The surface that this nanobody covers is built from a helix, the neighbouring strands and a loop of its target, a DUF6894 family protein from Devosia (the sequence may be a single domain). Acidic side chains project from the helix and the loop, and a hydrophobic patch lies between them. Both the structures and the effects on binding described here come from calculation, and none has been measured.

Target sequence: MSVFYFDVVQNGDLEIDHVGIECRNIEHAQAEAQRAAMEMAMELGASELVLKIVVADQNYRQVLWLTIMIASGEIQPLAETRH

Starting nanobody: QVQLVESGGGSVQAGGSLRLSCAASGNTLRIYLMGWFRQAPGKEREGVAALRTRIGRTYYADSVKGRFTVSLDNAKNTVYLQMNSLKPEDTALYYCAASNPRSWFGILSEEYYNYWGQGTQVTVSA

A model of the two together, with the target as the first chain:
């Protein structure tokens, strides 16, 4: 078990984790980051989102990151009607 | 500015069931995570179950999976903990807790919860 820190960048806004989470290992910390990112995306319900989570170990060394990006755009059709 | 009031605690024989309730009042629109914690005599307080209020996702400690169910009644701002197949090891003071927005990590870790009830006692006899 060791403590990992999960800093979040959401649409350019940084939130530093000052608490940390005990995880069995780095694979557990990665799974936690993945779970959190998916839930954040669902809870926000945003049609556009740039979310980055940076994971640091107990010595505050960054060991992994992940990003979720959601983007959309409307394509203007030509003025023709389909059947 | 959020108040939590637990109820439903009591004494029961092993194998029995209890349903705990936690009524939330005050500025509840900003509550995104609600959880149940317990503290047995001489032990540290531990997370039992939690629910993300807007997406309905639930989380359980391994020791209670399959026996406990957390649920939410949005109309009443009330979270429930249905405890089935109770064991003497489940004897503890049970606390309801709620977090501020952006508590995405440490779902069963008390450090991420800002509001706490007074606790309700659950006693399970052998």
């Amino acid at each position: 078990m060791s403590v990992f820190y999960f800093d979040v960048v959401q649409n350019g806004d940084l939130e530093i984790d000052h608490v940390g989470i005990e995880c069995r290992n780095i694979e557990h910390a990665q799974a936690e980051a993945q779970r959190a990112a998916m839930e954040m995306a669902m809870e926000l319900g945003a049609s556009e989102l740039v979310l980055k989570i940076v994971v640091a170990d107990q010595n505050y060394r960054q060991v992994l990151w992940l990003t979720i990006m959601i983007a959309s755009g409307e394509i203007q059709p030509l003025a023709e009607t389909r059947h | 500015q959020v108040q939590l009031v637990e109820s439903g605690g009591g004494s029961v024989q092993a194998g029995g069931s209890l349903r705990l309730s936690c009524a939330a009042s005050g500025n509840t629109l900003r509550i995104y995570l609600m959880g149940w914690f317990r503290q047995a005599p001489g032990k540290e307080r531990e997370g039992v179950a939690a629910l993300r209020t807007r997406i309905g996702r639930t989380y359980y400690a391994d020791s209670v999976k399959g026996r406990f169910t957390v649920s939410l009644d949005n109309a009443k701002n009330t979270v429930y903990l249905q405890m089935n197949s109770l064991k003497p090891e489940d004897t503890a003071l049970y606390y309801c807790a709620a977090s501020n927005p952006r508590s995405w990590f440490g779902i069963l870790s008390e450090e991420y919860y800002n509001y706490w009830g007074q606790g309700t006692q659950v006693t399970v006899s052998a």

Numbering runs sequentially along each chain and follows no antibody scheme. At the outset, the binder's CDR2 faces the target helix: R52 and R54 meet E43, R57 and Y59 meet E39, and I55 lies across E39, M42 and E43. In CDR3, W104 rests on the target's M40 and E43 and forms a backbone hydrogen bond with R35, F105 sits in the hydrophobic patch, and E111 and Y112 reach the target loop. Each variant is made from, and compared with, the best design so far, called the template.

With I107→Y in CDR3, computed binding is essentially unchanged. The isoleucine only grazes the target's R35, whereas tyrosine lies against it and hydrogen bonds to E39. The new bond may merely repay the cost of taking water away from these polar groups. The template keeps I107.

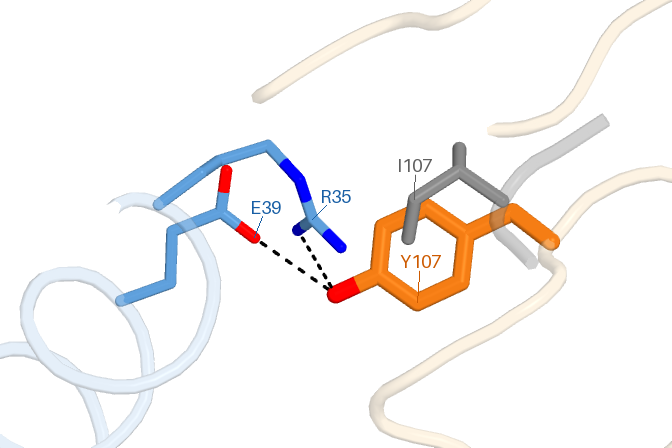
I107→Y beside target R35 and E39, with the old side chain in gray, the new one in orange and target residues in blue. Each close-up shows one of several predicted models, with close polar atoms joined by dashes; some don't hold up in repeat predictions, and the text doesn't count them.

The CDR2 replacement I55→H is predicted to impair binding. Isoleucine packs against the target's M42 and the carbon stems of E39 and E43, but with histidine the nanobody cannot be placed reliably. A flat, polar ring may fit this stretch of helix poorly, and the variant is dropped.

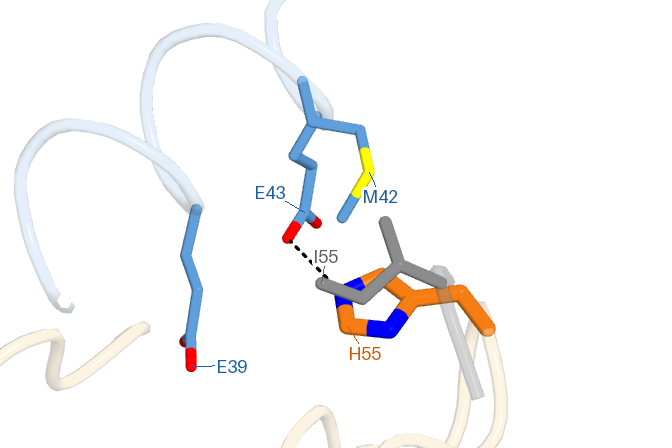
I55→H with target E39, M42 and E43.

When CDR3 receives Y112→R, predicted affinity is higher. Tyrosine hydrogen bonds to the target's D17 and lies against V19. Arginine keeps the V19 contact and forms a salt bridge with D17, so the gain probably comes from matching the loop's negative charge. Meanwhile the binder's F105 trades target V8 for A33. This variant becomes the template.

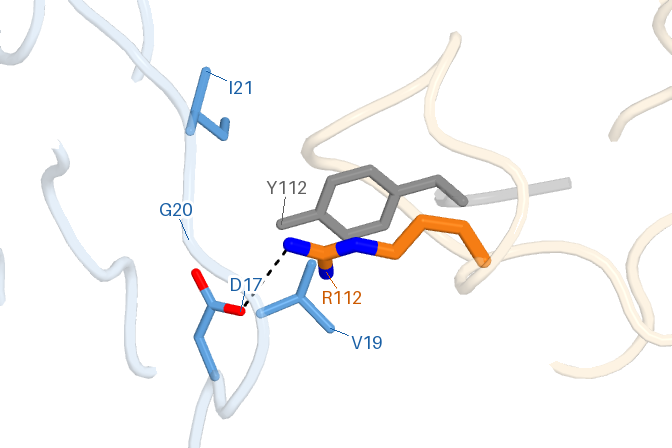
Y112→R with target D17, V19, G20 and I21.

Combining F105→Y and R112→W in CDR3 sends computed binding sharply down, and no dependable complex emerges. Tyrosine adds a hydroxyl to a ring that was surrounded by the target's nonpolar F6, I21, A33, A36, M40 and I53. Tryptophan removes the charge that paired with D17. Either could be responsible, and neither is kept.

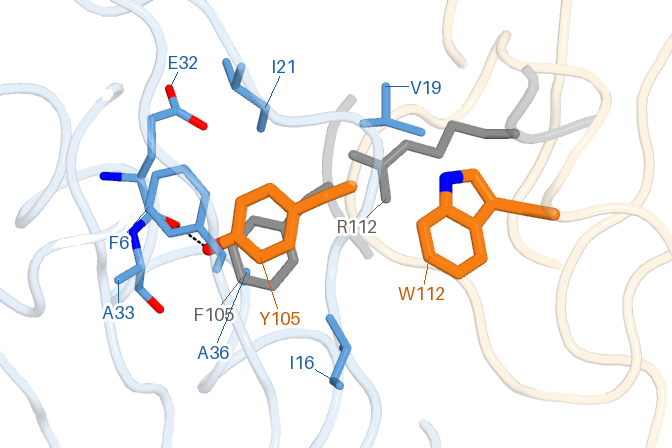
F105→Y and R112→W with target residues including F6, V19, I21 and A36.

S109→I, also in CDR3, leaves predicted affinity about where it was. Serine has no lasting contact with the target, while isoleucine reaches its I21. However, the binder's F105 loses touch with target M40, so one hydrophobic contact may simply offset another. S109 stays.

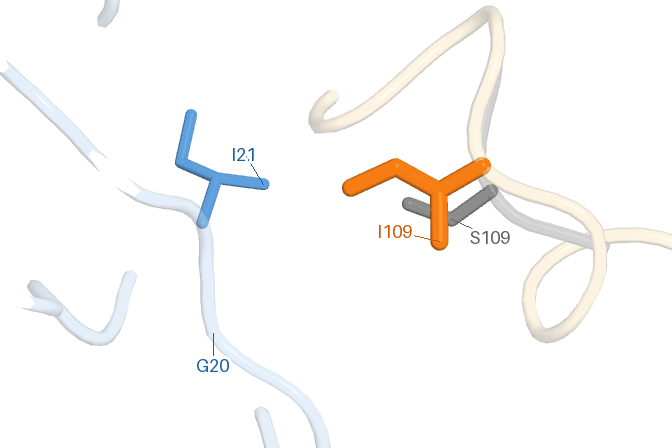
S109→I with target G20 and I21.

Together, I55→T in CDR2 and P101→R in CDR3 are predicted to improve binding. Threonine, branched like isoleucine but smaller, retains target E43 and gives up E39 and M42, and F105 loses M40. Neither residue at 101 contacts the target steadily. The contacts therefore do not explain the gain, although an added positive charge could suit this acidic surface. Both replacements enter the template.

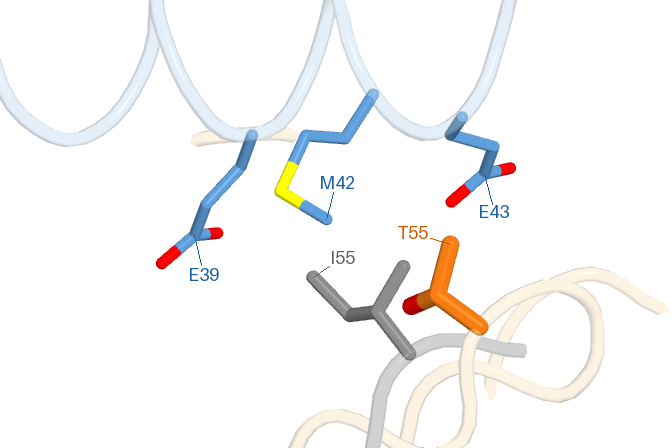
I55→T with target E39, M42 and E43.

After Y59→W in CDR2, predicted affinity is much lower. Tyrosine both packs against the target's E39 and hydrogen bonds to it, whereas tryptophan holds no steady contact. The binder's R57 also ends up near the like charge of target R35. The tyrosine hydroxyl seems to supply a well-placed bond that the indole cannot reproduce, and Y59 is retained.

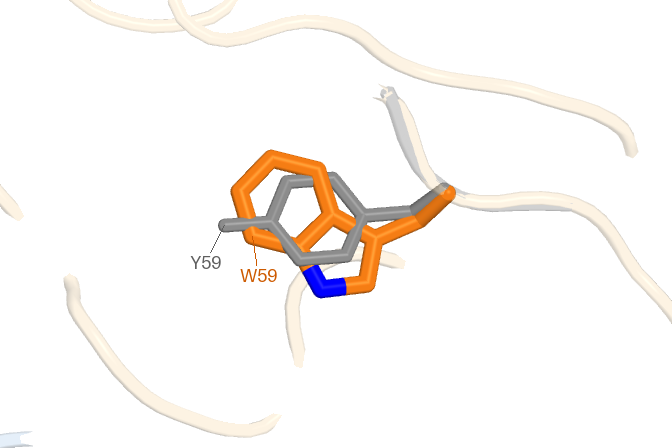
Y59→W, with the old binder laid onto the new pose and no target residue close enough to be drawn.

With the CDR3 reversions R101→P and R112→Y, computed binding goes down steeply, and the binding mode becomes uncertain. The pair removes two positive charges, including the partner of target D17. Both restored residues were tolerated in the starting design, from which this variant differs only by T55, so the value of that threonine appears to depend on its context. Both arginines stay.

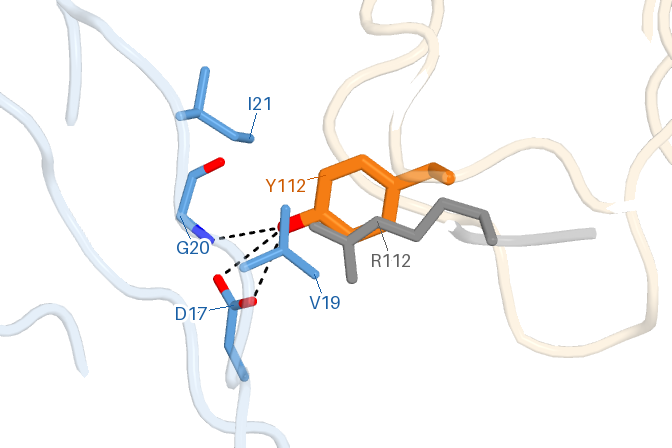
R112→Y with target D17, V19, G20 and I21.

Computed binding goes up with R54→I and R57→V in CDR2. Isoleucine packs against the target's E43 as the arginine did. Valine gives up a salt bridge to E39 and only brushes E39 and M42. Elsewhere, the binder's T55 gains contact with M42, while R112 loses its salt bridge to D17 in this model. Compact side chains may let CDR2 settle better on the helix, though the two effects cannot be separated. Evidently not every salt bridge is needed, and the template takes both replacements.

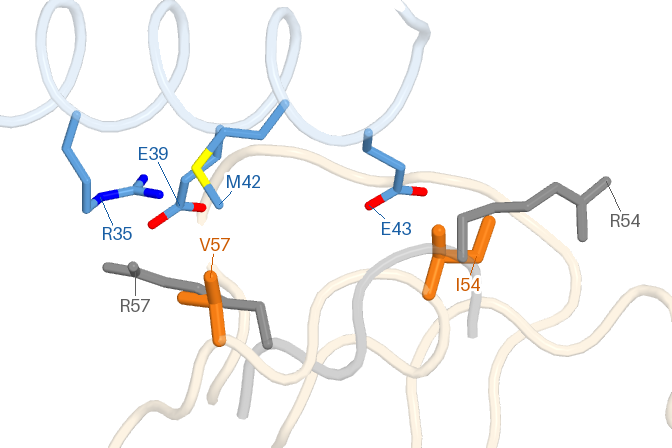
R54→I and R57→V with target R35, E39, M42 and E43.

For Y32→F in CDR1 with F105→W in CDR3, predicted affinity is lower. Either ring at binder position 32 just skims target E43. Tryptophan at 105 loses the target's A33 but adds V8, E32 and M40, along with a hydrogen bond to the E32 backbone. These wider contacts do not account for the decline, which could reflect crowding or the missing hydroxyl in CDR1. The template is unchanged.

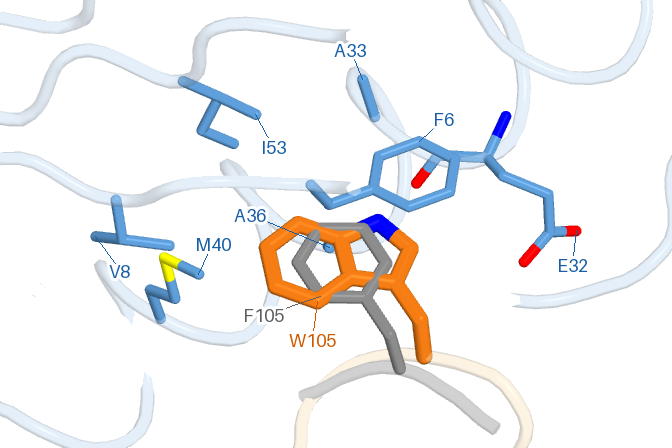
F105→W with target F6, V8, E32, A33, A36, M40 and I53.

A variant carrying L33→I in CDR1 and N100→T and S103→P in CDR3 is predicted to improve binding. None of these positions touches the target consistently, before or after, so any benefit is presumably indirect. Proline and branched side chains restrict the backbone and might steady the loop that carries W104 and F105. All three are carried forward, with no way to credit one alone.

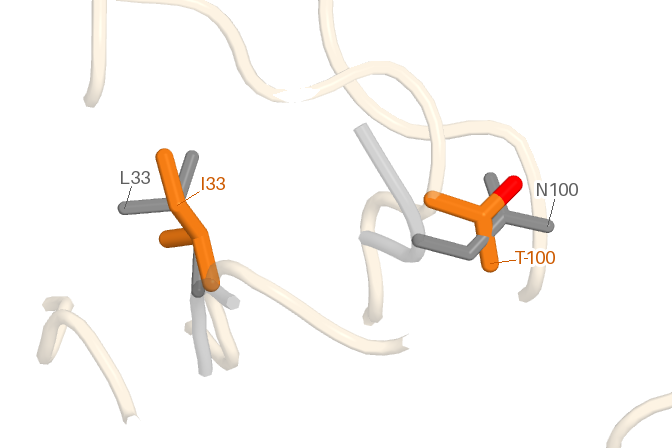
L33→I and N100→T, with no target residue close enough to be drawn.

Introducing Y32→W in CDR1 with I54→A and T55→P in CDR2 makes computed binding fall a long way, leaving no trustworthy pose. In the template, I54 and T55 rest on the target's E43, T55 also meets M42, and Y32 is barely within reach of E43. Alanine offers less packing surface, proline may distort CDR2, and tryptophan adds bulk nearby. The set is discarded.

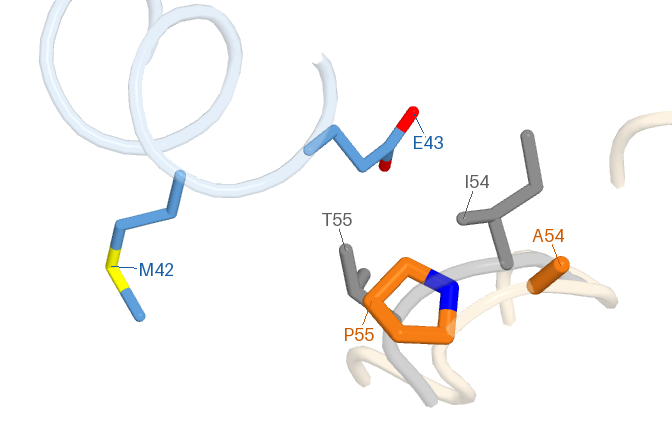
I54→A and T55→P with target M42 and E43.

The CDR2 pair I54→Q and T55→Y is predicted to impair binding severely. Glutamine still lies against target E43, tyrosine still meets M42 and E43, and the binder's E111 gains contact with target V19. Nothing in these contacts explains the loss, although a large ring at 55 may be awkward against the helix. I54 and T55 remain.

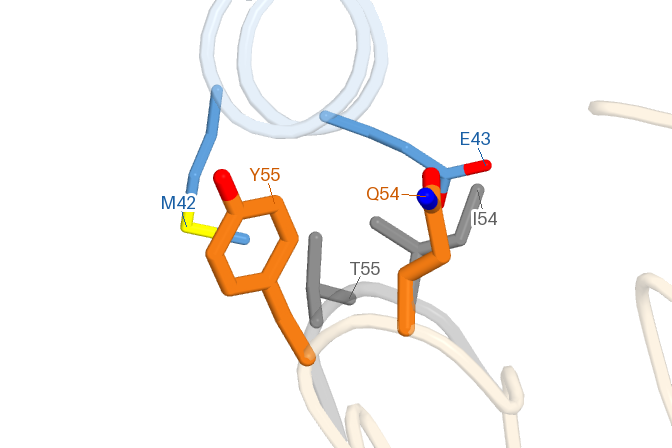
I54→Q and T55→Y with target M42 and E43.

With I54→K and T55→Y in CDR2 plus R102→L in CDR3, predicted affinity is far lower, and the nanobody finds no well-defined position. Besides altering the residues that pack on the helix, this variant removes a salt bridge that R102 makes to target E43 in the current template. Leucine cannot supply that charge, and lysine at 54 does not rescue the variant, which is set aside.

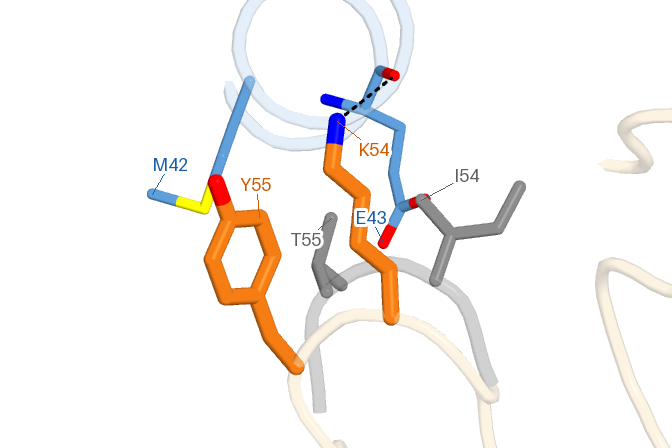
I54→K and T55→Y with target M42 and E43.

On its own, R102→N in CDR3 drives computed binding strongly down. The short, neutral asparagine scarcely reaches the target's E43, and a new contact between the binder's W104 and target E39 does not compensate. This single replacement isolates R102 as important, most likely because it has both the length and the charge to pair with E43. The arginine is kept.

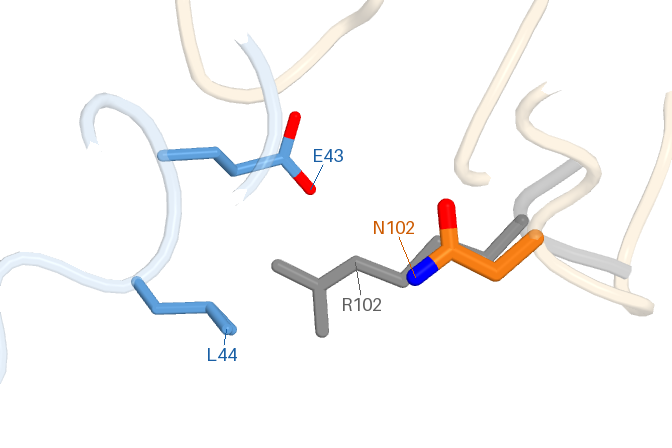
R102→N with target E43 and L44.

Y32→G in CDR1 with T55→I in CDR2 gives a much lower predicted affinity. Glycine loses the faint contact with target E43, while isoleucine adds E39 to the packing on M42 and E43, and W104 also reaches E39. The contacts give little reason for so large a drop. Y32 may help to support the binder's own loops, but its role is not isolated. Neither replacement is adopted.

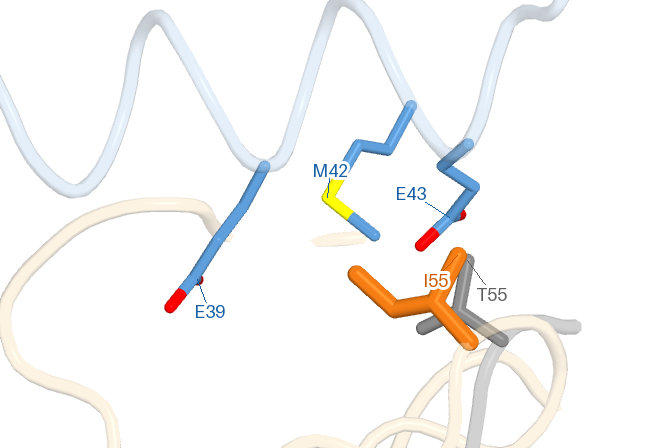
T55→I with target E39, M42 and E43.

Making F105→I and R112→T in CDR3 is predicted to impair binding greatly, and no convincing complex forms. In the template, F105 packs on the target's F6, A33, A36 and I53. R112 again pairs with D17, lies on V19 and hydrogen bonds to the G20 backbone. The shorter side chains probably cannot fill the patch or span the loop, so the template stands.

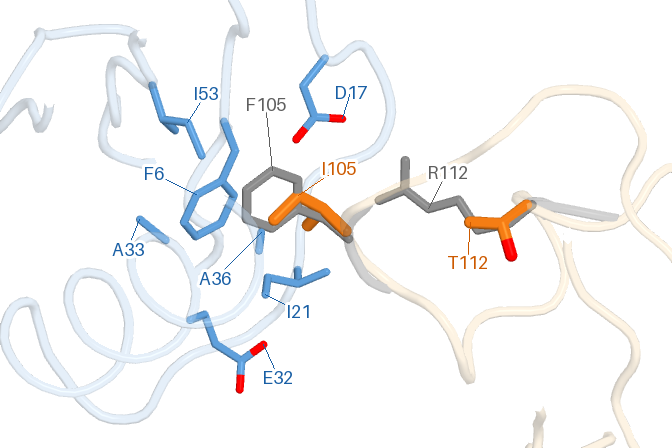
F105→I and R112→T with target residues including F6, D17, A33, A36 and I53.

When I54→R and T55→I in CDR2 accompany P103→R in CDR3, computed binding goes down. Arginine at 54 packs on target E43 without forming a salt bridge, and isoleucine at 55 regains E39. R103 only grazes target E15, and R102 gains contact with L44. The added charges find no firm partner, and losing the proline may loosen CDR3. The variant is not retained.

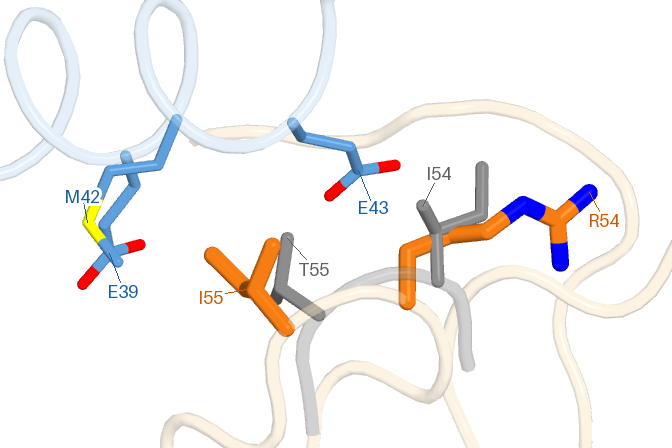
I54→R and T55→I with target E39, M42 and E43.

The best design overall carries L33→I, R54→I, I55→T, R57→V, N100→T, P101→R, S103→P and Y112→R. Its predicted affinity is far higher than that of the starting nanobody, and its interface is modelled with confidence.

Final nanobody: QVQLVESGGGSVQAGGSLRLSCAASGNTLRIYIMGWFRQAPGKEREGVAALRTITGVTYYADSVKGRFTVSLDNAKNTVYLQMNSLKPEDTALYYCAASTRRPWFGILSEERYNYWGQGTQVTVSA

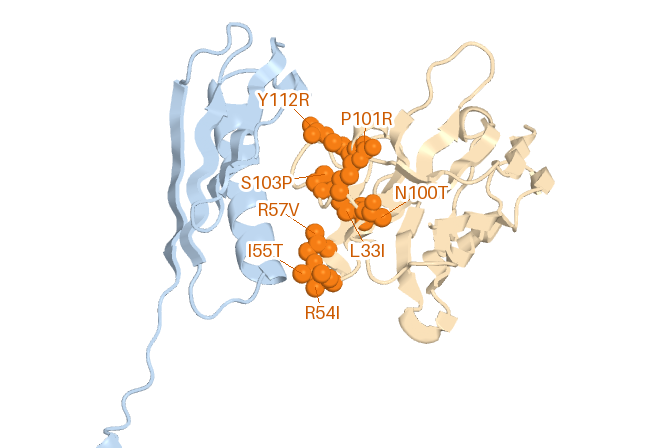
The whole final complex, with the target in pale blue, the binder in pale orange and side chains that differ from the start as orange spheres.

On this target, the predictions favor a hydrophobic centre flanked by well-placed positive charges. In the centre, the binder's F105 covers target F6, A33, A36 and I53, and W104 lies on M40 and E43 with a backbone hydrogen bond to R35. On one side, R52 and R102 pair with target E43, and Y59 hydrogen bonds to E39. On the other, R112 meets target D17, V19 and G20. Single replacements give the clearest support for arginine at 102 and 112 and tyrosine at 59. Compact residues at 54, 55 and 57, and the T100, R101 and P103 stretch with I33, are favored only as parts of combinations.

The predictions argue against shortening and neutralizing R102, putting tryptophan at 59, or placing a ring at 55. Every variant that alters F105 or Y32 also has lower computed binding, although each includes other replacements. Extra contacts or charges alone are a poor guide: this surface appears to reward side chains with the reach and shape to meet a particular partner.